Nanobody mutations at the helix and sheet surface of a DUF6894 protein

The surface covered by this nanobody was a long helix lying beside a small beta sheet, on a DUF6894 domain-containing protein from Sphingomonadaceae. Acidic side chains projected from the helix, and hydrophobic ones lined the seam between helix and sheet. All structures and binding effects described here were calculated, and none was measured.

Target: MTRYHLNLFNDTDILDEEGQDFPNIAAAVAEAVRSARDIIAEHVLTGRTIHLQHRMEVTDPEGRLLSTVRFGDVVRFEQ

Starting nanobody: QVQLQESGGGLEQAGDSLRLSCAASGLTFSLNGMGWFRQAPGKEREFVAYISGGGYFKYYTNSVKGRFTISRDNAKNTVYLQMNSLKPEDTAVYYCARAFFYLDSGTPVEADYWGQGTQVTVSS

The predicted pose of the binder on its target:
Amino acid sequence: MTRYHLNLFNDTDILDEEGQDFPNIAAAVAEAVRSARDIIAEHVLTGRTIHLQHRMEVTDPEGRLLSTVRFGDVVRFEQ
Amino acid sequence: QVQLQESGGGLEQAGDSLRLSCAASGLTFSLNGMGWFRQAPGKEREFVAYISGGGYFKYYTNSVKGRFTISRDNAKNTVYLQMNSLKPEDTAVYYCARAFFYLDSGTPVEADYWGQGTQVTVSS
Repeated sequence: MTRYHLNLFNDTDILDEEGQDFPNIAAAVAEAVRSARDIIAEHVLTGRTIHLQHRMEVTDPEGRLLSTVRFGDVVRFEQ
Repeated sequence: QVQLQESGGGLEQAGDSLRLSCAASGLTFSLNGMGWFRQAPGKEREFVAYISGGGYFKYYTNSVKGRFTISRDNAKNTVYLQMNSLKPEDTAVYYCARAFFYLDSGTPVEADYWGQGTQVTVSS
């Protein structure tokens, strides 16, 4: 288990100061994807704008960037 | 019909800890964000903590960061607030709510269903 921080970046930064333990980086990224999808779903339910350029960053406890999850990459639309 | 019931309030001394619980029914719990709000006598209800449906995205008002922890158990349809290092300023009625997180707002958490509240009193 390794500690990761799932930070949200938009017009303001919302940092995950507690962090959470995951077995590996892939598990932490999967939960960042779920968190982004949760936020998108709440915007859909209320008719608010979805900003596809917003992102979550997965970091180690020292703040080193390990992965980026963009909101536009966690949902798909068909033309 | 959505129903939210808080429990766990009480009288504590400054520096003590207390854990609040909120049982939810009438909604698909794991698809809904949840929050805790509080209202001190003579004041407006204020946001305390938010947790996303999946349980991994959390957001706190500044005055409780590092002291309070929100969590949820989706198998039990329950949300929790662990309150550590309590201060007299934390005295309030605490409300559980179904909540929404919005990225484009200065007050980024709103709620539309509320519990009845549980009293937390912290003496110096």

Residues are numbered sequentially along each chain, without an antibody numbering scheme. At the start, the binder's CDR2 lay against target D38, while its F57, F101 and L103 covered a hydrophobic patch formed by target L8, I14 and I39. CDR3 also reached target E42, H43 and R48. In each round, a script mutated the running best, and the result was compared with that design.

Round 1. Y102L in CDR3 raised predicted affinity and became the running best. The tyrosine had rested against target T46 and R48, and leucine kept both while adding target H43. A smaller aliphatic side chain may have settled more easily against the end of the helix.

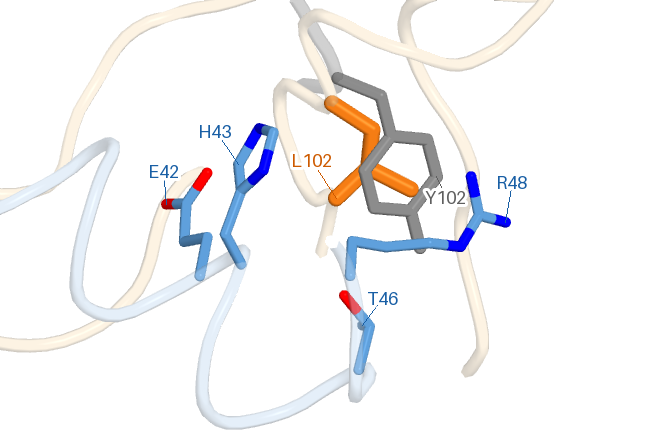
Y102L near target H43, T46 and R48, with the old side chain in gray, the new one in orange and target residues in blue. In every panel, a dashed line is a polar contact in that particular model; the text counts only contacts that most of the models share.

Round 2. With F57V/E110K, computed binding went down, and the pair was dropped. Binder F57 had covered target L8, I14 and I39, and binder E110 had formed a salt bridge with target R48. The variant could not be placed reliably. Either the shorter hydrophobic side chain or the reversed charge could have been responsible.

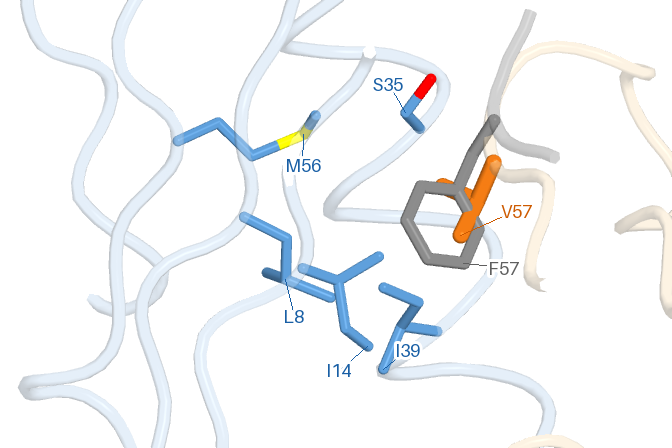
F57V beside target L8, I14 and I39.

Round 3. F101S in CDR3 lowered predicted affinity and was not kept. The phenylalanine had lain on target L8, I14 and I39, with its backbone hydrogen-bonded to target E42. No dependable model of the complex emerged, but a small polar serine would probably leave that greasy patch poorly covered.

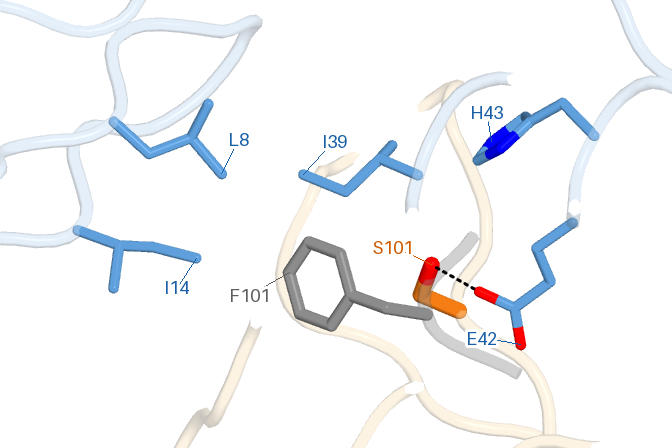
F101S with target L8, I14, I39 and E42.

Round 4. F101E/D104W sent computed binding far down and was discarded. It put a charge where the binder had met the hydrophobic patch, and removed the aspartate that paired with target R48 and bonded to the backbone of target T49. Both changes looked costly, though the binding geometry was too uncertain to show how.

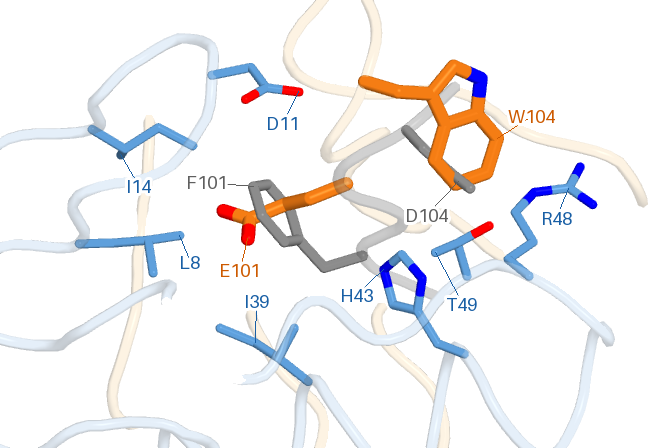
F101E/D104W with target L8, I14, I39, R48 and T49.

Round 5. L103I/P108R, both in CDR3, gave much higher predicted affinity and became the running best. Isoleucine kept the leucine's contacts with target N10, I39, H54 and F71 and its backbone bond to target H43, but no longer packed against L8 or H43. Binder P108 had made no consistent contact, and the arginine sat near target R48, a normally unfavorable pairing. Hydrogen bonds also shifted around CDR1 and CDR2. These contacts did not explain the gain, and neither mutation was tested alone.

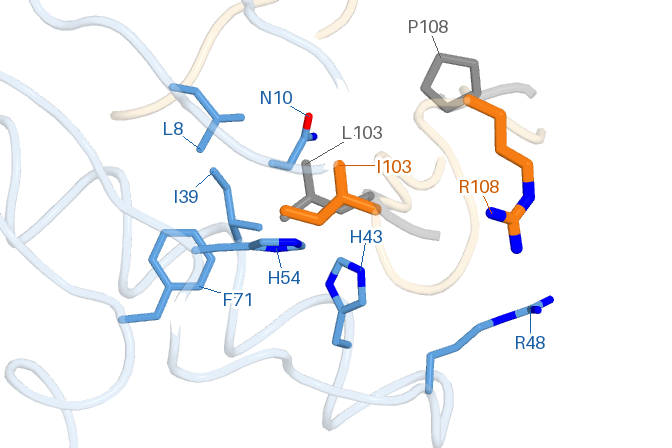
L103I/P108R with target N10, I39, R48, H54 and F71.

Round 6. After N32V/S52T, computed binding went up, and both were carried forward. In CDR1, valine grazed target E42, where asparagine had made no lasting contact. In CDR2, threonine stayed against target D38 but lost the serine's hydrogen bond. The backbones of binder S30 and G33 gained bonds to target R34 and E42, respectively, so the benefit may have come from how the loops sat.

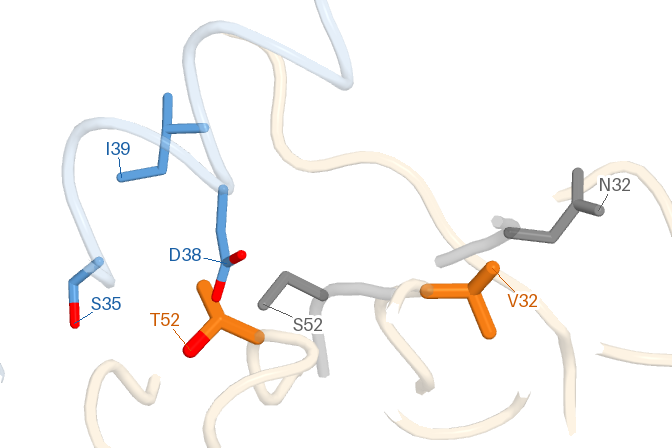
N32V/S52T with target S35, D38 and I39.

Round 7. Predicted affinity was higher with L31Y/F101L, which became the running best. Binder position 31 only brushed target R34 before and after. Leucine at 101 gave up target L8 but retained I14, I39 and the backbone bond to E42. An aromatic ring thus seemed unnecessary there if the side chain stayed hydrophobic, though the contacts gave no clear reason for the gain.

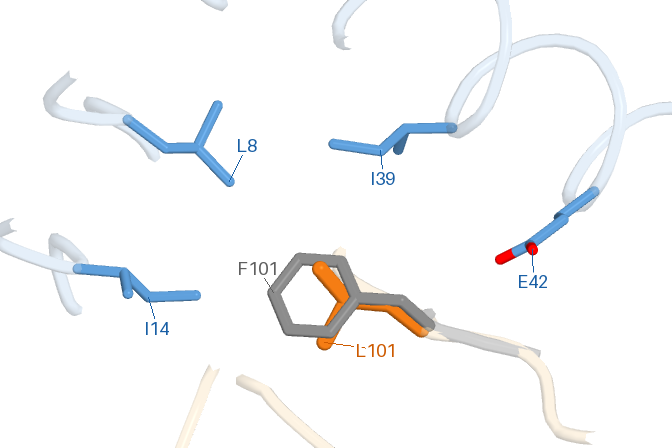
F101L with target L8, I14, I39 and E42.

Round 8. G33T/T107V brought computed binding down sharply and was set aside. Threonine at 33 pressed against target D38 and E42, still bonding to E42, while binder G54 lost its backbone bond to D38. Valine at 107 traded hydrogen bonds with target N10 and T12 for packing on T12 and I14. Crowding at the helix, the missing hydroxyl, or both could account for the drop.

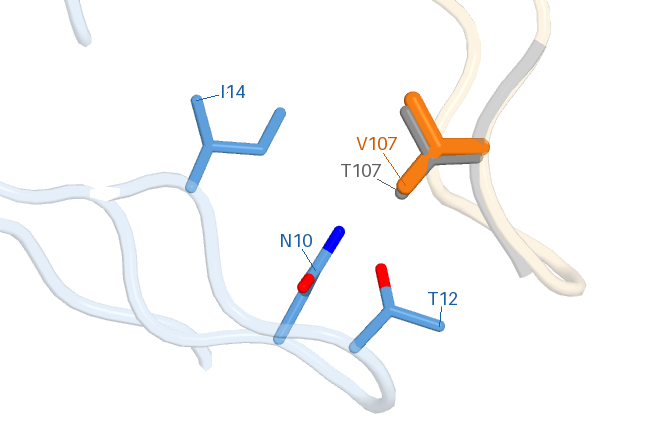
T107V beside target N10, T12 and I14.

Round 9. G33R/K58Q made predicted affinity much lower and was also dropped. Arginine formed salt bridges with target D38 and E42, but binder T52 and G54 lost their hold on D38. Binder position 58 made only glancing contacts as either residue. As in round 8, a side chain at 33 may have displaced CDR2, outweighing even well-matched charges.

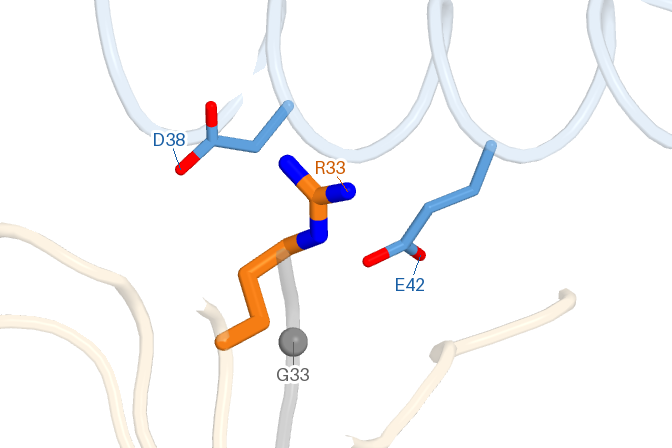
G33R beside target D38 and E42.

Round 10. With T52F/F100Y, computed binding fell a long way, leaving the running best unchanged. Phenylalanine at 52 spread from target D38 onto I39 and E42, and tyrosine at 100 added target L45 to its E42 and T46 contacts. Meanwhile, binder G33, G53 and G54 lost their backbone bonds to the helix's acids. The extra packing apparently could not make up for them.

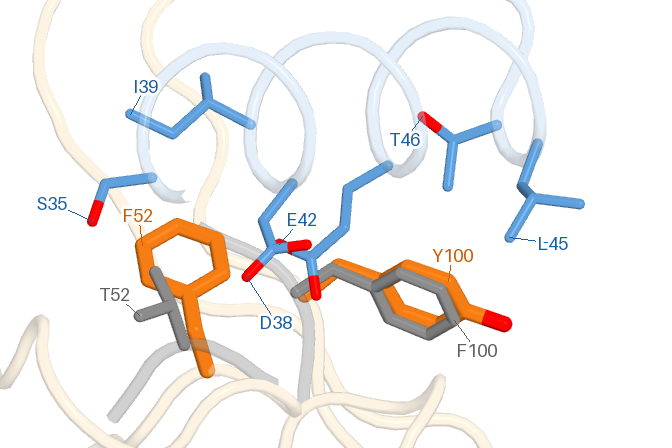
T52F/F100Y with target D38, I39, E42, L45 and T46.

Round 11. Y50Q in CDR2 left predicted affinity far lower and was not retained. Tyrosine had both leaned on target E42 and hydrogen-bonded to it, whereas glutamine scarcely reached it. Binder D104 also lost its salt bridge with target R48. Glutamine can donate hydrogen bonds too, so the tyrosine's length and rigidity were probably what mattered.

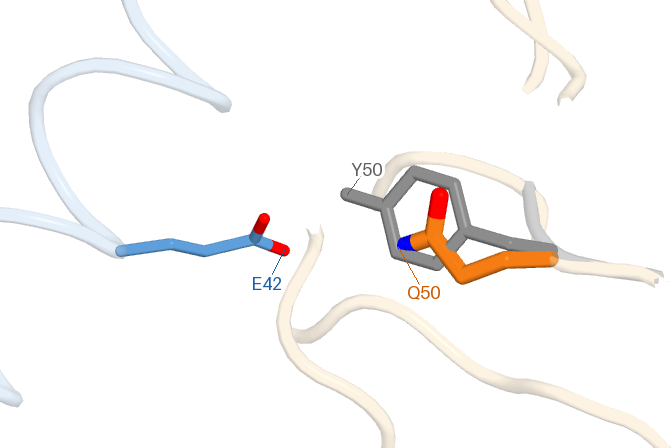
Y50Q beside target E42.

Round 12. Computed binding went down with F100N/L102Y, and neither was kept. Asparagine at 100 still met target E42 but lost T46, and the binder's G33 backbone bond to E42 disappeared. Tyrosine at 102 made firmer contact with target T46 and R48 than leucine had, yet it reversed round 1's gain-producing mutation, so both changes may have contributed.

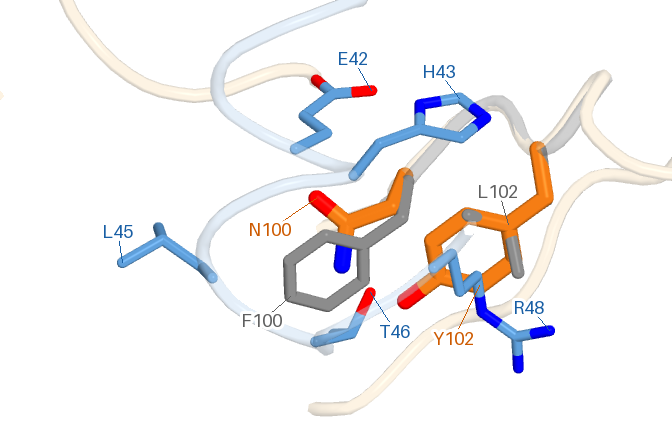
F100N/L102Y with target E42, T46 and R48.

Round 13. Y31E/Y56T lowered predicted affinity and was discarded. The binder's new glutamate stayed only in light contact with target R34, forming no salt bridge. Threonine at 56 kept the backbone bond to target Q20 and gained hydrogen bonds to target E31 and S35, but lost the ring's contact with target F22. That aromatic packing may have been worth more than the polar additions.

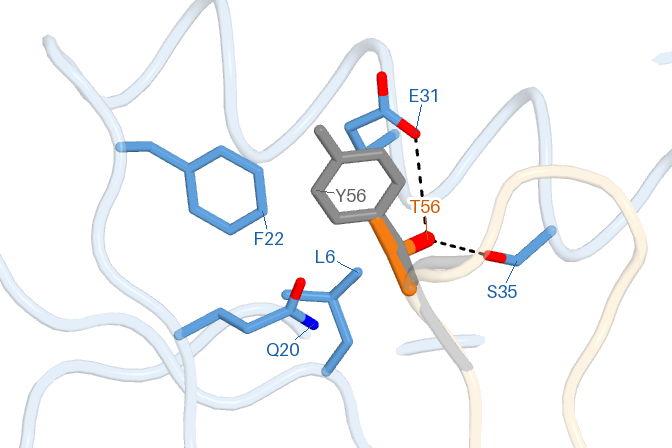
Y56T with target Q20, F22, E31 and S35.

Round 14. Under Y31V/F57L, computed binding went down, so the running best stood. Binder position 31 again just grazed target R34. Leucine at 57 held target L8 and M56 and picked up S35, but lost I14 and I39, while binder G53 lost its bond to target D38. Leucine seemed unable to span the patch as phenylalanine had.

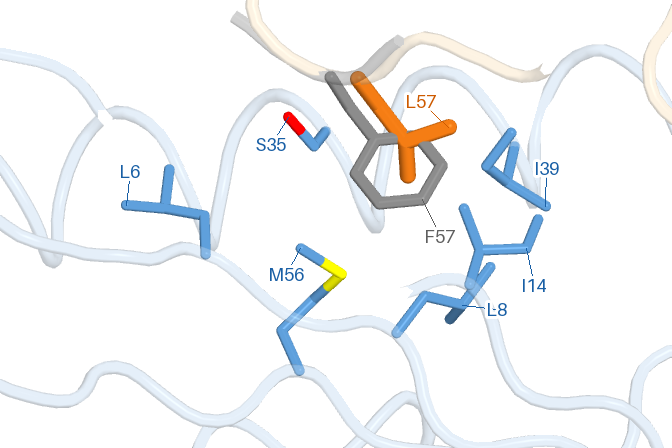
F57L with target L8, I14, S35, I39 and M56.

Round 15. G54L/F57T gave much lower predicted affinity and was dropped. The mutations replaced a glycine whose backbone bonded to target D38 and the ring covering target L8, I14, I39 and M56. With no trustworthy placement for the variant, a distorted CDR2 turn and an uncovered patch both remained possible causes.

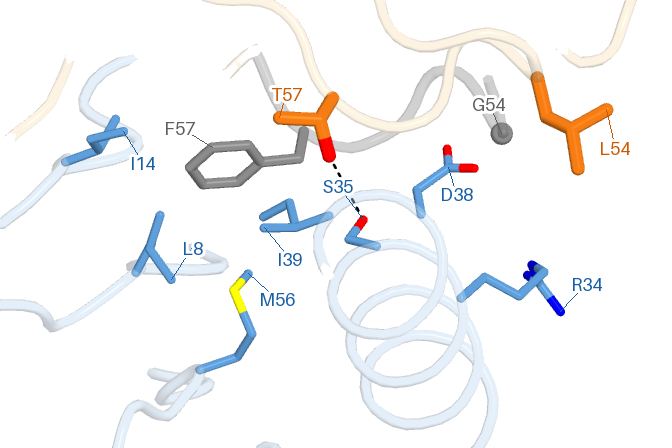
G54L/F57T with target L8, I14, D38, I39 and M56.

Round 16. K58R/D104L drove computed binding steeply down and was not carried forward. Arginine at 58 formed salt bridges with target D16 and E18, where lysine had only brushed I14. Leucine at 104 still touched target R48 but lost the salt bridge, the T49 contact and the backbone bond to H51. Binder L101 and I103 also lost some packing, suggesting that the aspartate had helped seat CDR3.

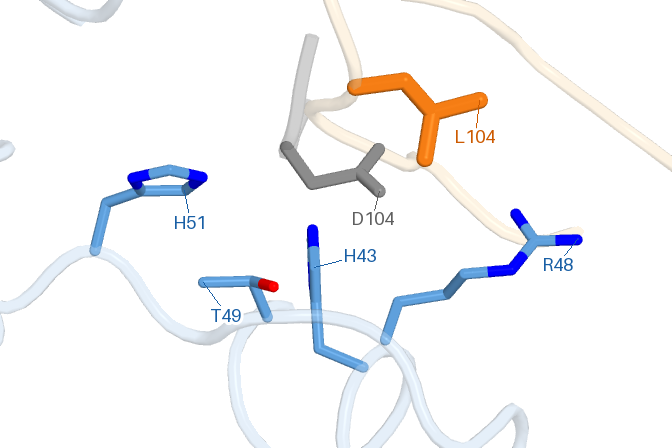
D104L with target R48, T49 and H51.

Round 17. T52F by itself made predicted affinity far lower and was not kept. As in round 10, the ring reached beyond target D38 to I39 and E42, and binder G33, G53 and G54 lost their backbone bonds. This mutation was therefore enough for a large drop without F100Y, probably because it wedged the loops away from the helix.

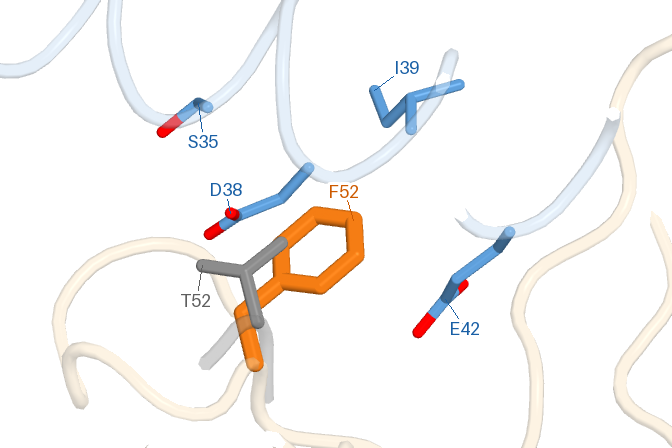
T52F with target D38, I39 and E42.

Round 18. With G54S/D104L, computed binding went far down, and the pair was discarded. Binder G54 had bonded to target D38, and binder D104 had paired with target R48. The modelled arrangement was too unreliable to give new contacts. The result fit round 16, although D104L was never tested alone.

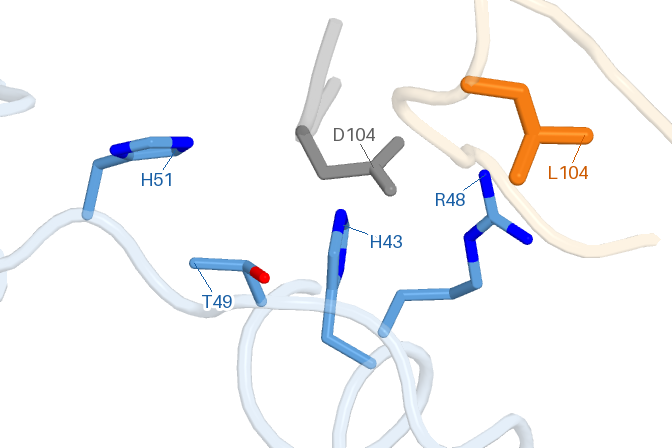
D104L, with the variant laid onto the earlier design's pose, near target R48, T49 and H51.

Round 19. Predicted affinity was much lower for T52I/G53S, which was not retained. Isoleucine added packing on target S35 and I39, and serine still hydrogen-bonded to target D38, as the glycine backbone had. However, binder S30, G33 and G54 lost their backbone bonds to the helix. Added bulk again seemed to disturb a close fit.

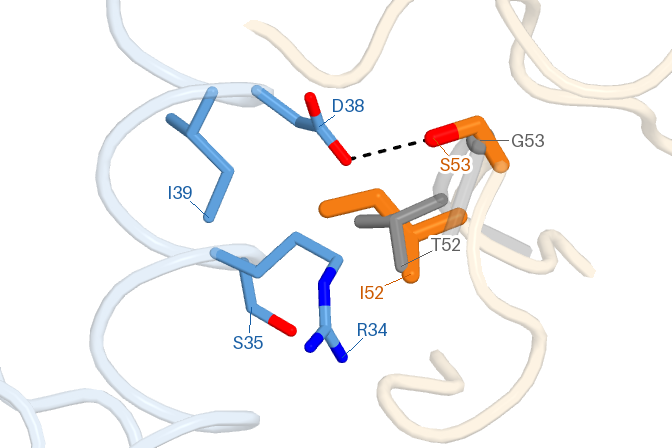
T52I/G53S with target R34, S35, D38 and I39.

The best design overall came from round 7 and carried L31Y/N32V/S52T/F101L/Y102L/L103I/P108R. Its predicted affinity was much higher than the starting nanobody's, and its interface was modelled with confidence.

Final nanobody: QVQLQESGGGLEQAGDSLRLSCAASGLTFSYVGMGWFRQAPGKEREFVAYITGGGYFKYYTNSVKGRFTISRDNAKNTVYLQMNSLKPEDTAVYYCARAFLLIDSGTRVEADYWGQGTQVTVSS

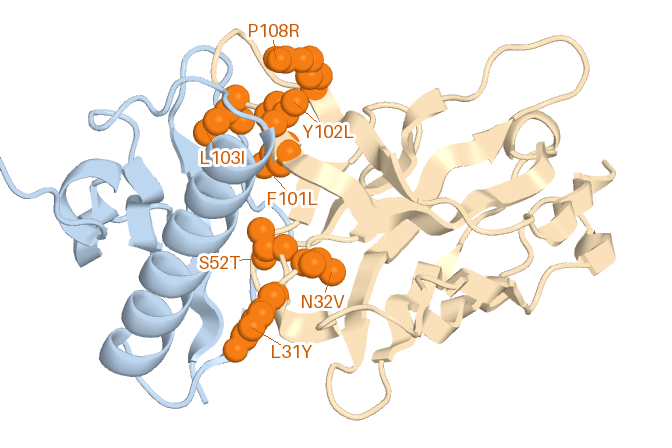
The final complex, with the target in pale blue, the binder in pale orange and side chains that differ from the start as orange spheres.

On the hydrophobic patch around target L8, I14 and I39, the predictions favored a binder with phenylalanine at 57, leucine or phenylalanine at 101, and isoleucine at 103, which also reached target H54 and F71. Around the edges, they favored designs that kept binder Y56 against target F22, F100 against target T46, and T107 bonded to target N10 and T12. Leucine was preferred over tyrosine at binder position 102, and D104 appeared to be the right kind of partner for target R48.

At target D38 and E42, the predictions favored a close approach by the binder's backbone, with glycines at 33, 53 and 54, a small residue such as threonine at 52, and Y50 bonding to E42. Many of these preferences rested on paired mutations, and the clearest single-mutation warnings were F101S, Y50Q and T52F. The calculations argued against polar residues on the hydrophobic patch, against losing the acid at 104, and against bulk facing the helix's acids, even when that bulk brought new packing or salt bridges.